# Exploring a nanobody interface with the RQC P-site tRNA stabilizing factor

The target is the RQC P-site tRNA stabilizing factor from the Terrabacteria group.

Target sequence: MRLDRYLKVSRLIKRRSVAKEVADGGSIFVNGRVAKPSTEVKIGDELELKLGRNIIGVKVVLLLDHADVLQAEEMYEILYQESMTERRS

Starting nanobody, numbered sequentially along the chain: QVQLVESGGGSVQAGGSLRLSCAASGVTGIIKAMGWFRQAPGKQREFVAAIIWSKGNTYYADSVKGRFTITRDNAKNTMYLQMDSLKPEDTAVYYCNALIRYPSGKWVNYWGQGTQVTVSS

Modelled complex:
Amino acid sequence: MRLDRYLKVSRLIKRRSVAKEVADGGSIFVNGRVAKPSTEVKIGDELELKLGRNIIGVKVVLLLDHADVLQAEEMYEILYQESMTERRS
Amino acid sequence: QVQLVESGGGSVQAGGSLRLSCAASGVTGIIKAMGWFRQAPGKQREFVAAIIWSKGNTYYADSVKGRFTITRDNAKNTMYLQMDSLKPEDTAVYYCNALIRYPSGKWVNYWGQGTQVTVSS
């Protein structure tokens, strides 16, 4: 499954256009390697999303083509979350 | 050591049925999900069906929905795939998959050896 589609269906990034922009900006990693919107996502992959000041790590559990809100939450498990809000200039 | 053992593959005419089984042995972690994938010669491996182990929720590829049914036996760490109304397009090697989490925080994705399903017209 394409990374940008996975992020949209799983609702990790609600808008696919935003998912494409974030991935193109080098802010998404798949198994420790920087990913593109077209990067293939597989069950068991570890994703790291750098979304502004937030870093979210998830494990891919399911690859569904379509999901409602509850089903979308079953597609991944959160491994870690970090907020980088401590510095202002 | 986790092992996934598939069984129930074989040959059948179009419109027929087969039932696949996958038994997981040596499991010391927590099974998060199990599923079936298939690969036809010269094609990429594709998703068929999955089950979330704790809740029992099931999911299917569009190409098999309404014809295939995934079930589980929690006590035996075994899942099943009932395949009805089989078509020649269902011909493939079918692989069992399990995603297991360990107390260490490690996640491991296990695969079976595969079982051949052949549907002749």
């Amino acid at each position: 499954m394409r990374l940008d589609r996975y992020l949209k269906v799983s609702r990790l990034i609600k808008r696919r256009s935003v998912a494409k922009e974030v991935a193109d900006g080098g802010s998404i990693f798949v198994n420790g390697r920087v990913a593109k919107p077209s990067t293939e996502v597989k069950i068991g992959d570890e994703l790291e999303l750098k979304l502004g000041r937030n870093i979210i790590g998830v494990k891919v559990v399911l690859l569904l083509d379509h999901a409602d809100v509850l089903q979308a939450e079953e597609m991944y498990e959160i491994l870690y979350q970090e907020s980088m809000t401590e510095r202002r200039s | 050591q986790v092992q996934l053992v598939e069984s129930g593959g074989g040959s059948v005419q179009a419109g027929g049925s087969l039932r696949l089984s996958c038994a997981a042995s040596g499991v010391t972690g927590i099974i998060k999900a199990m599923g079936w994938f298939r690969q036809a010669p010269g094609k990429q491996r594709e998703f068929v069906a999955a089950i979330i182990w704790s809740k029992g929720n099931t999911y299917y590829a569009d190409s098999v929905k309404g014809r295939f049914t995934i079930t589980r036996d929690n006590a035996k760490n075994t899942m099943y795939l009932q395949m009805d109304s089989l078509k020649p397009e269902d011909t493939a090697v079918y692989y069992c998959n399990a995603l297991i989490r360990y107390p260490s925080g490690k996640w491991v994705n296990y695969w079976g050896q595969g079982t051949q399903v052949t549907v002749s017209s």

All structures and binding outcomes here are computed predictions, not measurements.

## K32R+Y59F+L99F+N109D

The starting nanobody is our reference. Its K32 forms a salt bridge with target E77, Y59 rests against target L62, L64 and Q71, L99 meets target V61, and N109 hydrogen-bonds to the backbone of target I43. Does this candidate gain or lose predicted affinity?

Prediction: It loses affinity.

No reliable binding arrangement emerges, so the loss cannot be traced to any one contact.

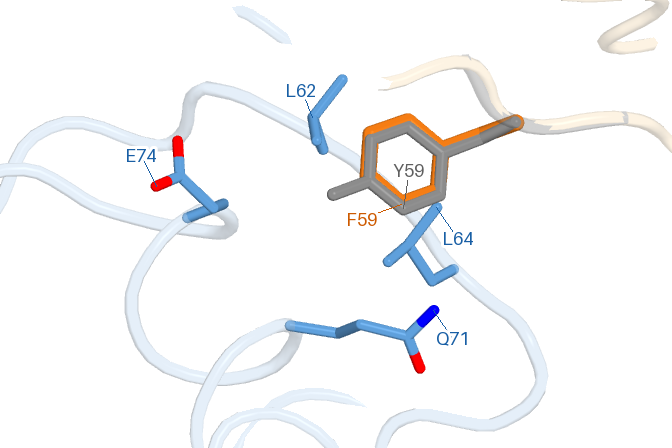
Y59F overlaid on the reference pose near target L62, L64, Q71 and E74, with the old side chain gray, the new one orange and target residues blue. In every panel, a dashed line is a polar contact in that particular model; a bond that most other predictions lack is treated as absent in the text.

## K32L+A50P+I52L+Y59F

Alongside K32 and Y59, this candidate changes two CDR2 residues: A50 grazes target L62, and I52 sits against it. Is it expected to be a worse binder than the reference?

Prediction: Yes, it binds worse.

Its placement is uncertain. Leucine cannot keep the salt bridge to target E77, and proline may strain the backbone.

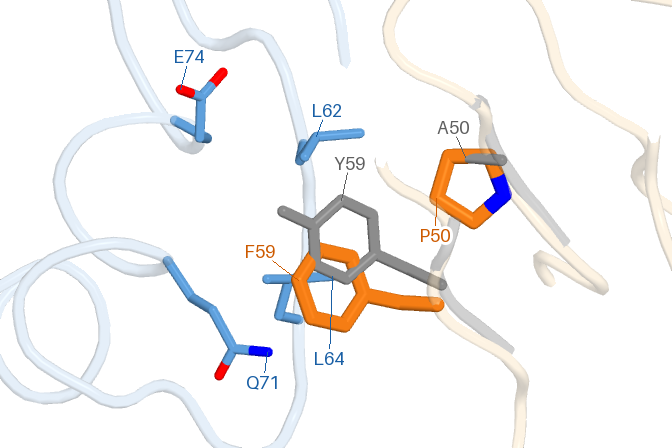
Y59F and A50P overlaid on the reference pose near target L62, L64, Q71 and E74.

## A33G+N97D

A33 in CDR1 lightly brushes target V61, as N97 in CDR3 does target I43. Does modelled binding match, exceed or fall short of the reference?

Prediction: It falls short.

There are no dependable contacts to inspect. Glycine might loosen the loop, while aspartate could put a charge near a nonpolar surface.

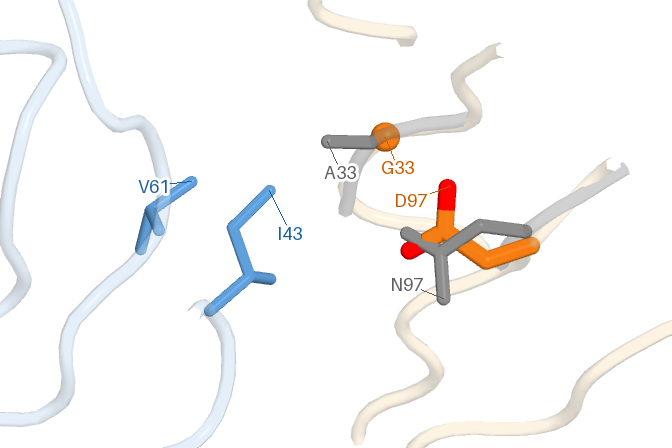
N97D and A33G overlaid on the reference pose near target I43 and V61.

## I30S+W107Y

I30 in CDR1 has no lasting contact, while W107 in CDR3 lies across target K59, E77 and L79. Does predicted affinity rise or fall?

Prediction: It falls.

The complex is too uncertain to show why. The smaller ring may cover less surface, but an effect of serine on CDR1's shape is also possible.

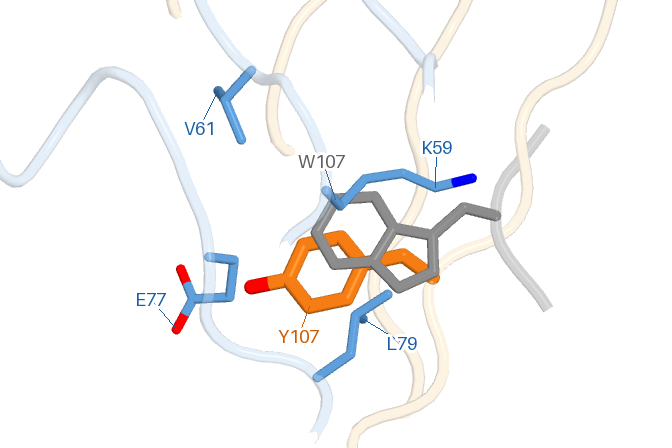
W107Y beside target K59, V61, E77 and L79.

## N97L+L99T

Both changes fall in CDR3, where N97 skims target I43 and L99 leans on target V61. Is this candidate predicted to bind worse?

Prediction: Yes, it does.

The nanobody has no well-defined position on the target. Threonine is shorter and more polar than leucine, so it plausibly suits target V61 less well.

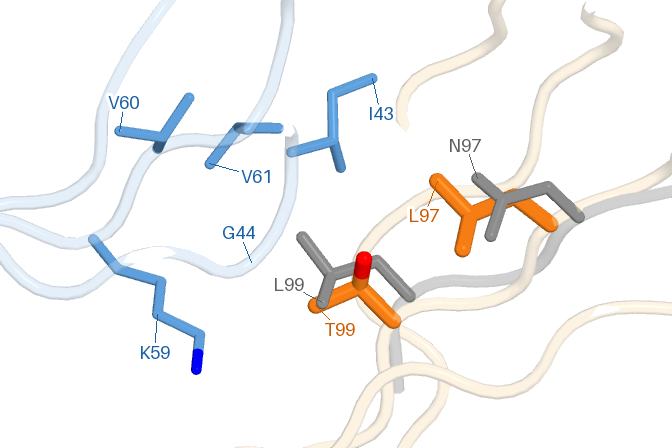
L99T and N97L near target I43, G44, K59, V60 and V61.

## K55E+Y59L+L99V+R101H

K55 and R101 form salt bridges with target E74 and E77, respectively. Y59 and L99 cover the nonpolar stretch around target V61, L62 and L64. Does the candidate retain the reference's computed binding?

Prediction: It falls short.

No trustworthy pose results. Glutamate may repel target E74, and the smaller side chains at 59 and 99 could leave gaps.

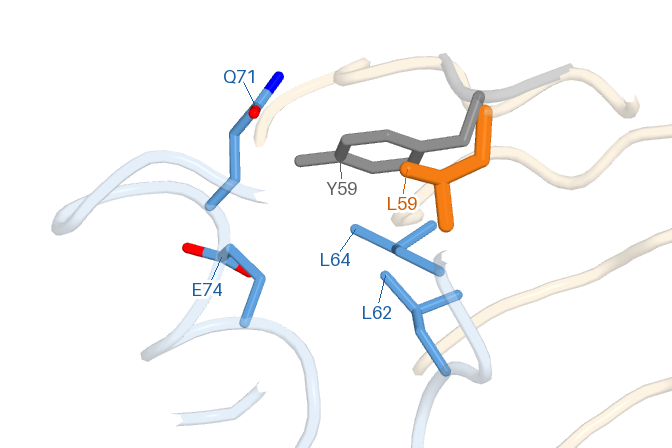
Y59L overlaid on the reference pose near target L62, L64, Q71 and E74.

## K32Q+I52L+K55L+R101K

K32 and R101 pair with target E77, K55 pairs with target E74, and I52 contacts target L62. Is affinity expected to go up or down?

Prediction: It goes down.

The new contacts are unresolved, but removing two positive charges that face glutamates is a plausible cost.

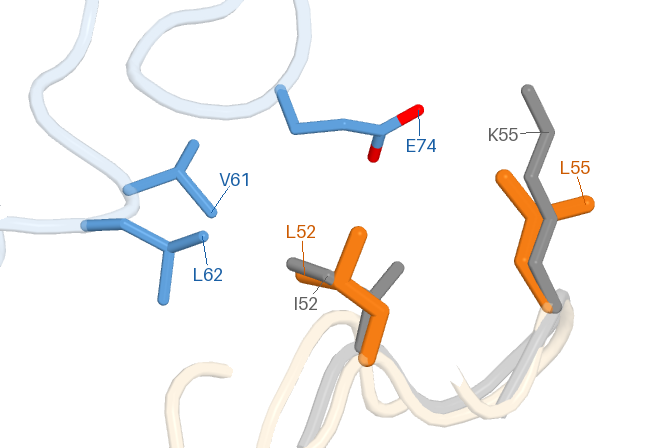
I52L and K55L overlaid on the reference pose near target V61, L62 and E74.

## W107N+N109T

W107 spans target K59, E77 and L79, and N109 bonds to the backbone of target I43. Do these CDR3 changes weaken modelled binding?

Prediction: Yes, the candidate binds worse.

It cannot be placed with confidence. Asparagine probably cannot replace tryptophan's broad surface, though N109T may also contribute.

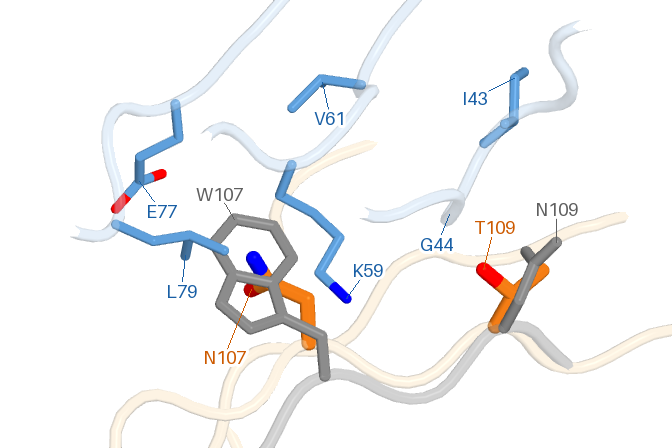
W107N and N109T overlaid on the reference pose near target I43, K59, E77 and L79.

## A33S+W107I

A33 only just reaches target V61, while W107 supplies the ring against target K59, E77 and L79. Is predicted binding above, below or level with the reference?

Prediction: It is below.

Again the geometry is unclear. Isoleucine is nonpolar but lacks a flat aromatic face, and serine may be a poor neighbor for target V61.

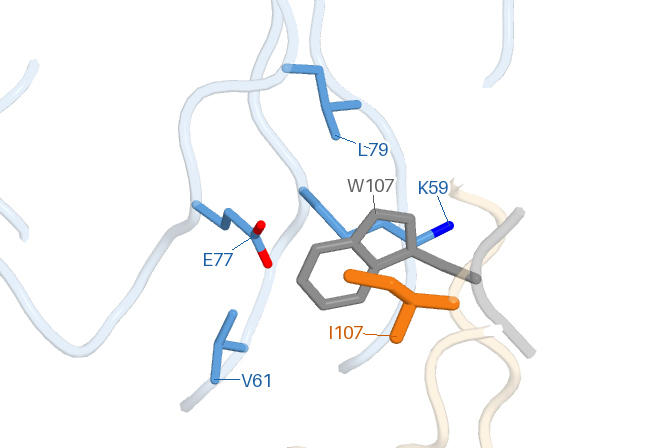
W107I beside target K59, V61, E77 and L79.

## Y59F+L99A+R101K+N109L

Y59 touches target L62, L64 and Q71. L99, R101 and N109 engage target V61, E77 and I43, respectively. Does the candidate gain or lose computed affinity?

Prediction: It loses affinity.

No convincing complex appears. Losing tyrosine's hydroxyl and most of the side chain at 99 could both matter, but neither change is isolated.

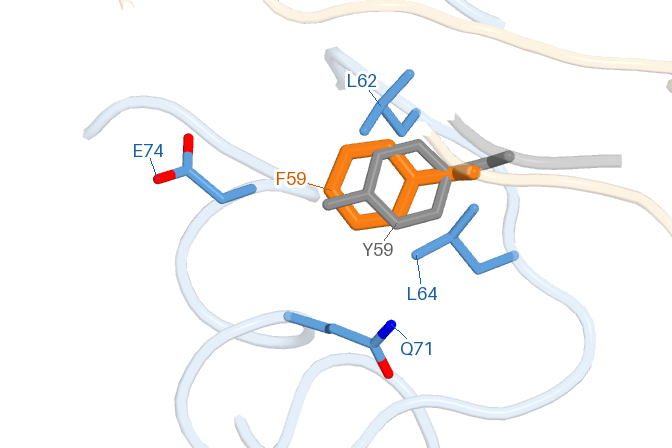
Y59F beside target L62, L64, Q71 and E74.

## A33V+I52M+R101K+N109Y

A33 grazes target V61, I52 meets target L62, R101 pairs with target E77, and N109 bonds to the backbone of target I43. Is this candidate expected to bind worse than the reference?

Prediction: No, it binds far better and becomes the new reference.

V33 now sits against target V61, and M52 reaches both target V61 and L62. K101 keeps the salt bridge, while Y109 trades the hydrogen bond for packing against target I43. Fuller coverage of nonpolar surface probably explains the gain, with credit going to the changes as a group.

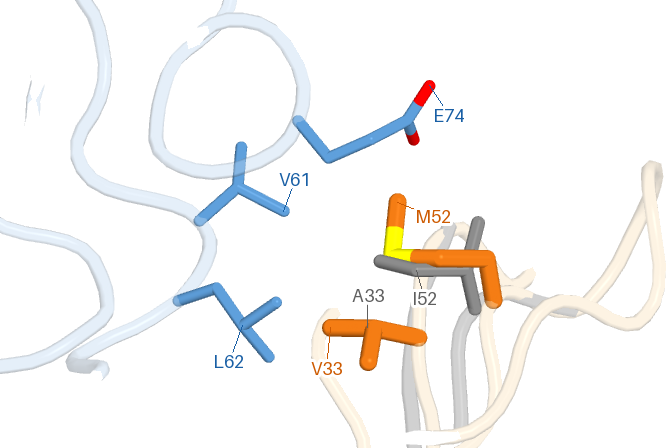
I52M and A33V beside target V61, L62 and E74.

## M52K+N57Y+Y59M+Y109L

In the new reference, M52 covers target V61 and L62, and N57 in CDR2 brushes target E74. Y59 contacts target L62, L64, Q71 and E74, and Y109 meets target I43. Does modelled binding hold, improve or fall short?

Prediction: It falls far short.

No dependable pose remains. Lysine would bring a charge onto a nonpolar patch, and losing two aromatic contacts could add to the cost.

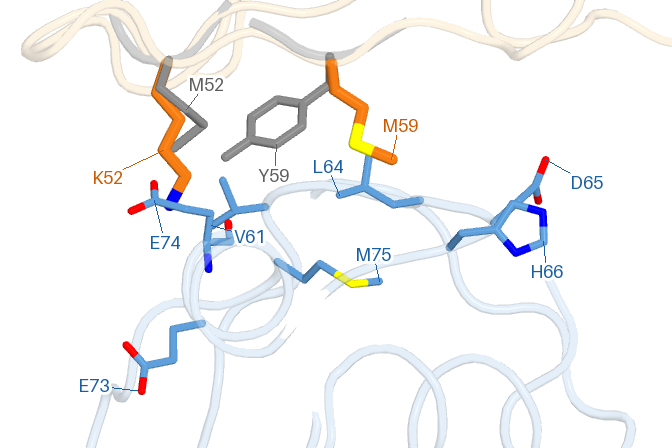
Y59M and M52K overlaid on the reference pose near target residues including V61, L64, H66 and E74.

## N97S+P103S

Neither of these CDR3 residues keeps in contact with the target in the reference. Does predicted affinity rise or fall?

Prediction: It rises, and this candidate becomes the reference.

Neither serine makes a steady contact, and framework F37 stops touching target I43. The contacts do not explain the gain, though a shift in loop shape or flexibility is possible.

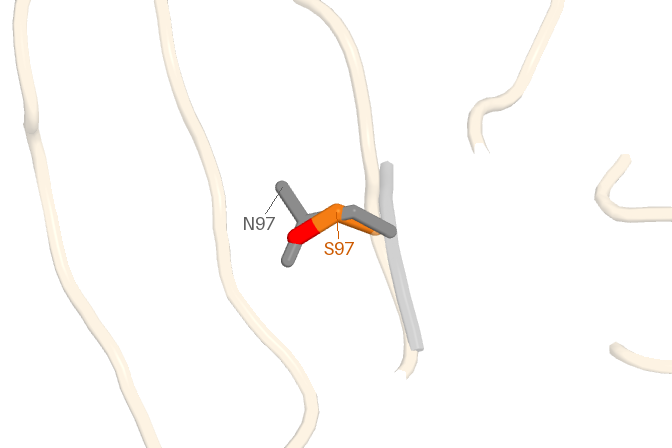
N97S, with no target residue close enough to draw.

## N57H+K101N

N57 sits at the edge of target E74, and K101 forms a salt bridge with target E77. Is computed binding worse after these changes?

Prediction: No, it is better, and both changes join the reference.

H57 lies against target E74 and hydrogen-bonds to it, while N101 has no stable partner. Elsewhere, K32 gains packing with target V61 and M52 with target L62, while W107 loses a contact with target V61. The histidine's interactions may outweigh the lost salt bridge, perhaps because K32 still pairs with target E77.

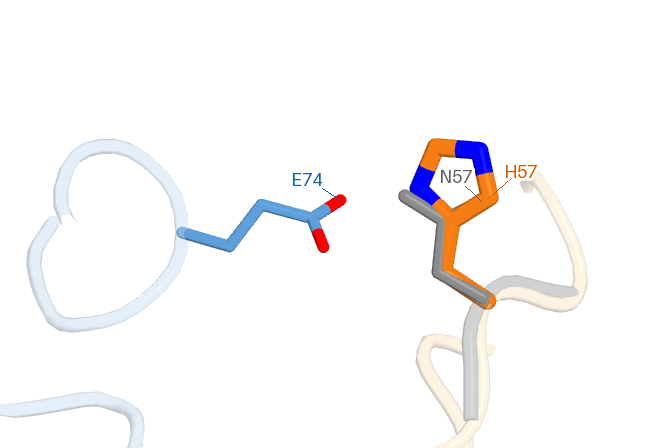
N57H beside target E74.

## V33P+W107Y

V33 rests on target V61, and W107 covers target K59, E77 and L79. Does the candidate retain, exceed or fall short of the reference's predicted binding?

Prediction: It retains about the same binding, and the reference stays.

P33 touches target V61 and L62. Y107 loses target L79 but keeps the other two partners and adds a hydrogen bond to target E77. Binder D62 gains a hydrogen bond to target H66, while K32 leaves target V61. These exchanges seem to balance, suggesting that the earlier I30S+W107Y loss reflects I30S or the surrounding sequence.

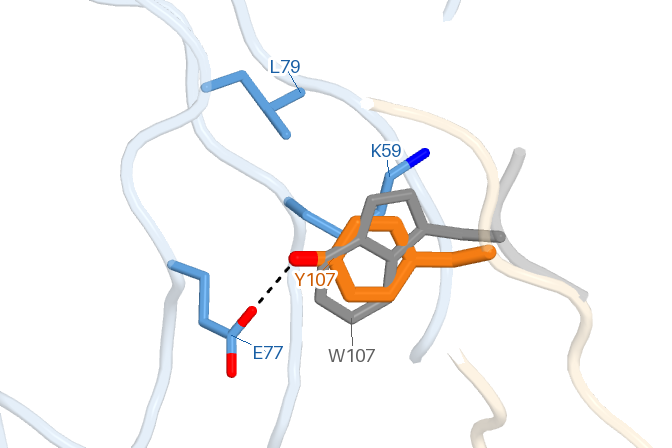
W107Y beside target K59, E77 and L79.

## K32R+L99I

K32 both touches target V61 and pairs with target E77, while L99 nestles against target I43 and V61. Is affinity expected to be gained or lost?

Prediction: It is lost, by a large margin.

The candidate has no reliable placement. Both changes preserve chemical character, so shape is the likely issue: arginine's broader tip or isoleucine's earlier branch may fit poorly.

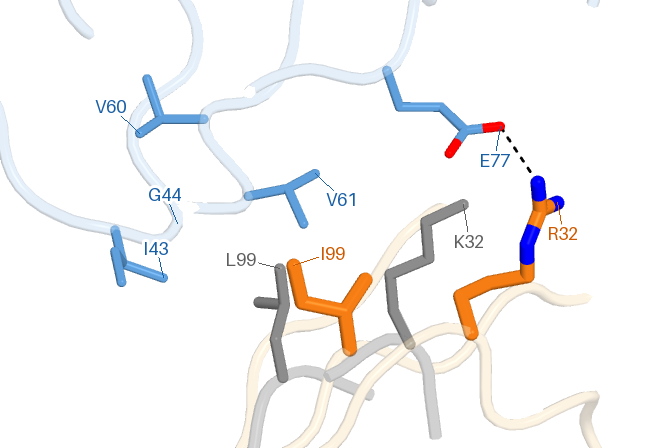
L99I and K32R near target I43, G44, V60, V61 and E77.

## The final design: A33V+I52M+N57H+N97S+R101N+P103S+N109Y

The best design is the reference reached with N57H+K101N. It is predicted to bind far better than the starting nanobody, with a confidently modelled interface.

Final sequence: QVQLVESGGGSVQAGGSLRLSCAASGVTGIIKVMGWFRQAPGKQREFVAAIMWSKGHTYYADSVKGRFTITRDNAKNTMYLQMDSLKPEDTAVYYCSALINYSSGKWVYYWGQGTQVTVSS

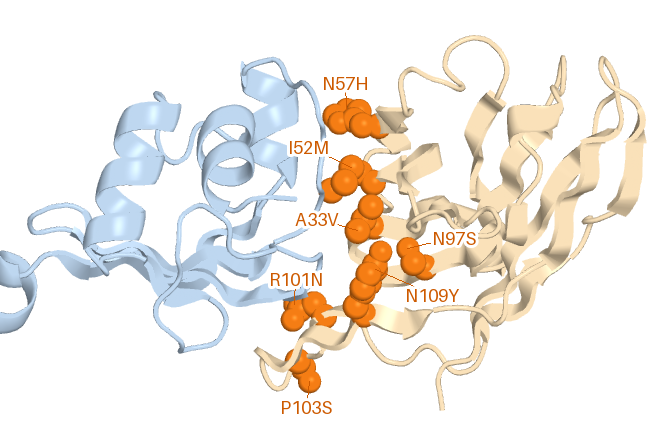
The final complex, with the target pale blue, the binder pale orange and side chains that differ from the start as orange spheres.

## What this target wants from a binder

The predictions favor broad nonpolar coverage of target I43, V61, L62 and L64. Binder V33, M52 and L99 gather around target V61, with L99 and Y109 covering target I43. M52 and Y59 meet target L62, while Y59 and framework F47 cover target L64.

They also favor partners for two target glutamates: K32 for a salt bridge to E77, and H57 and Y59 for hydrogen bonds to E74. A second positive charge at binder position 101 appears dispensable alongside H57. Position 107 seems to suit an aromatic ring against target K59 and E77, either tryptophan or, together with P33, tyrosine.

The predictions argue for leaving binder K32, Y59 and L99 alone, since every candidate that replaces one fares worse, even with a similar side chain. They also caution against a charge at 52, an acid at 55 and a nonaromatic residue at 107. Because every candidate combines changes, these preferences for single positions remain inferences.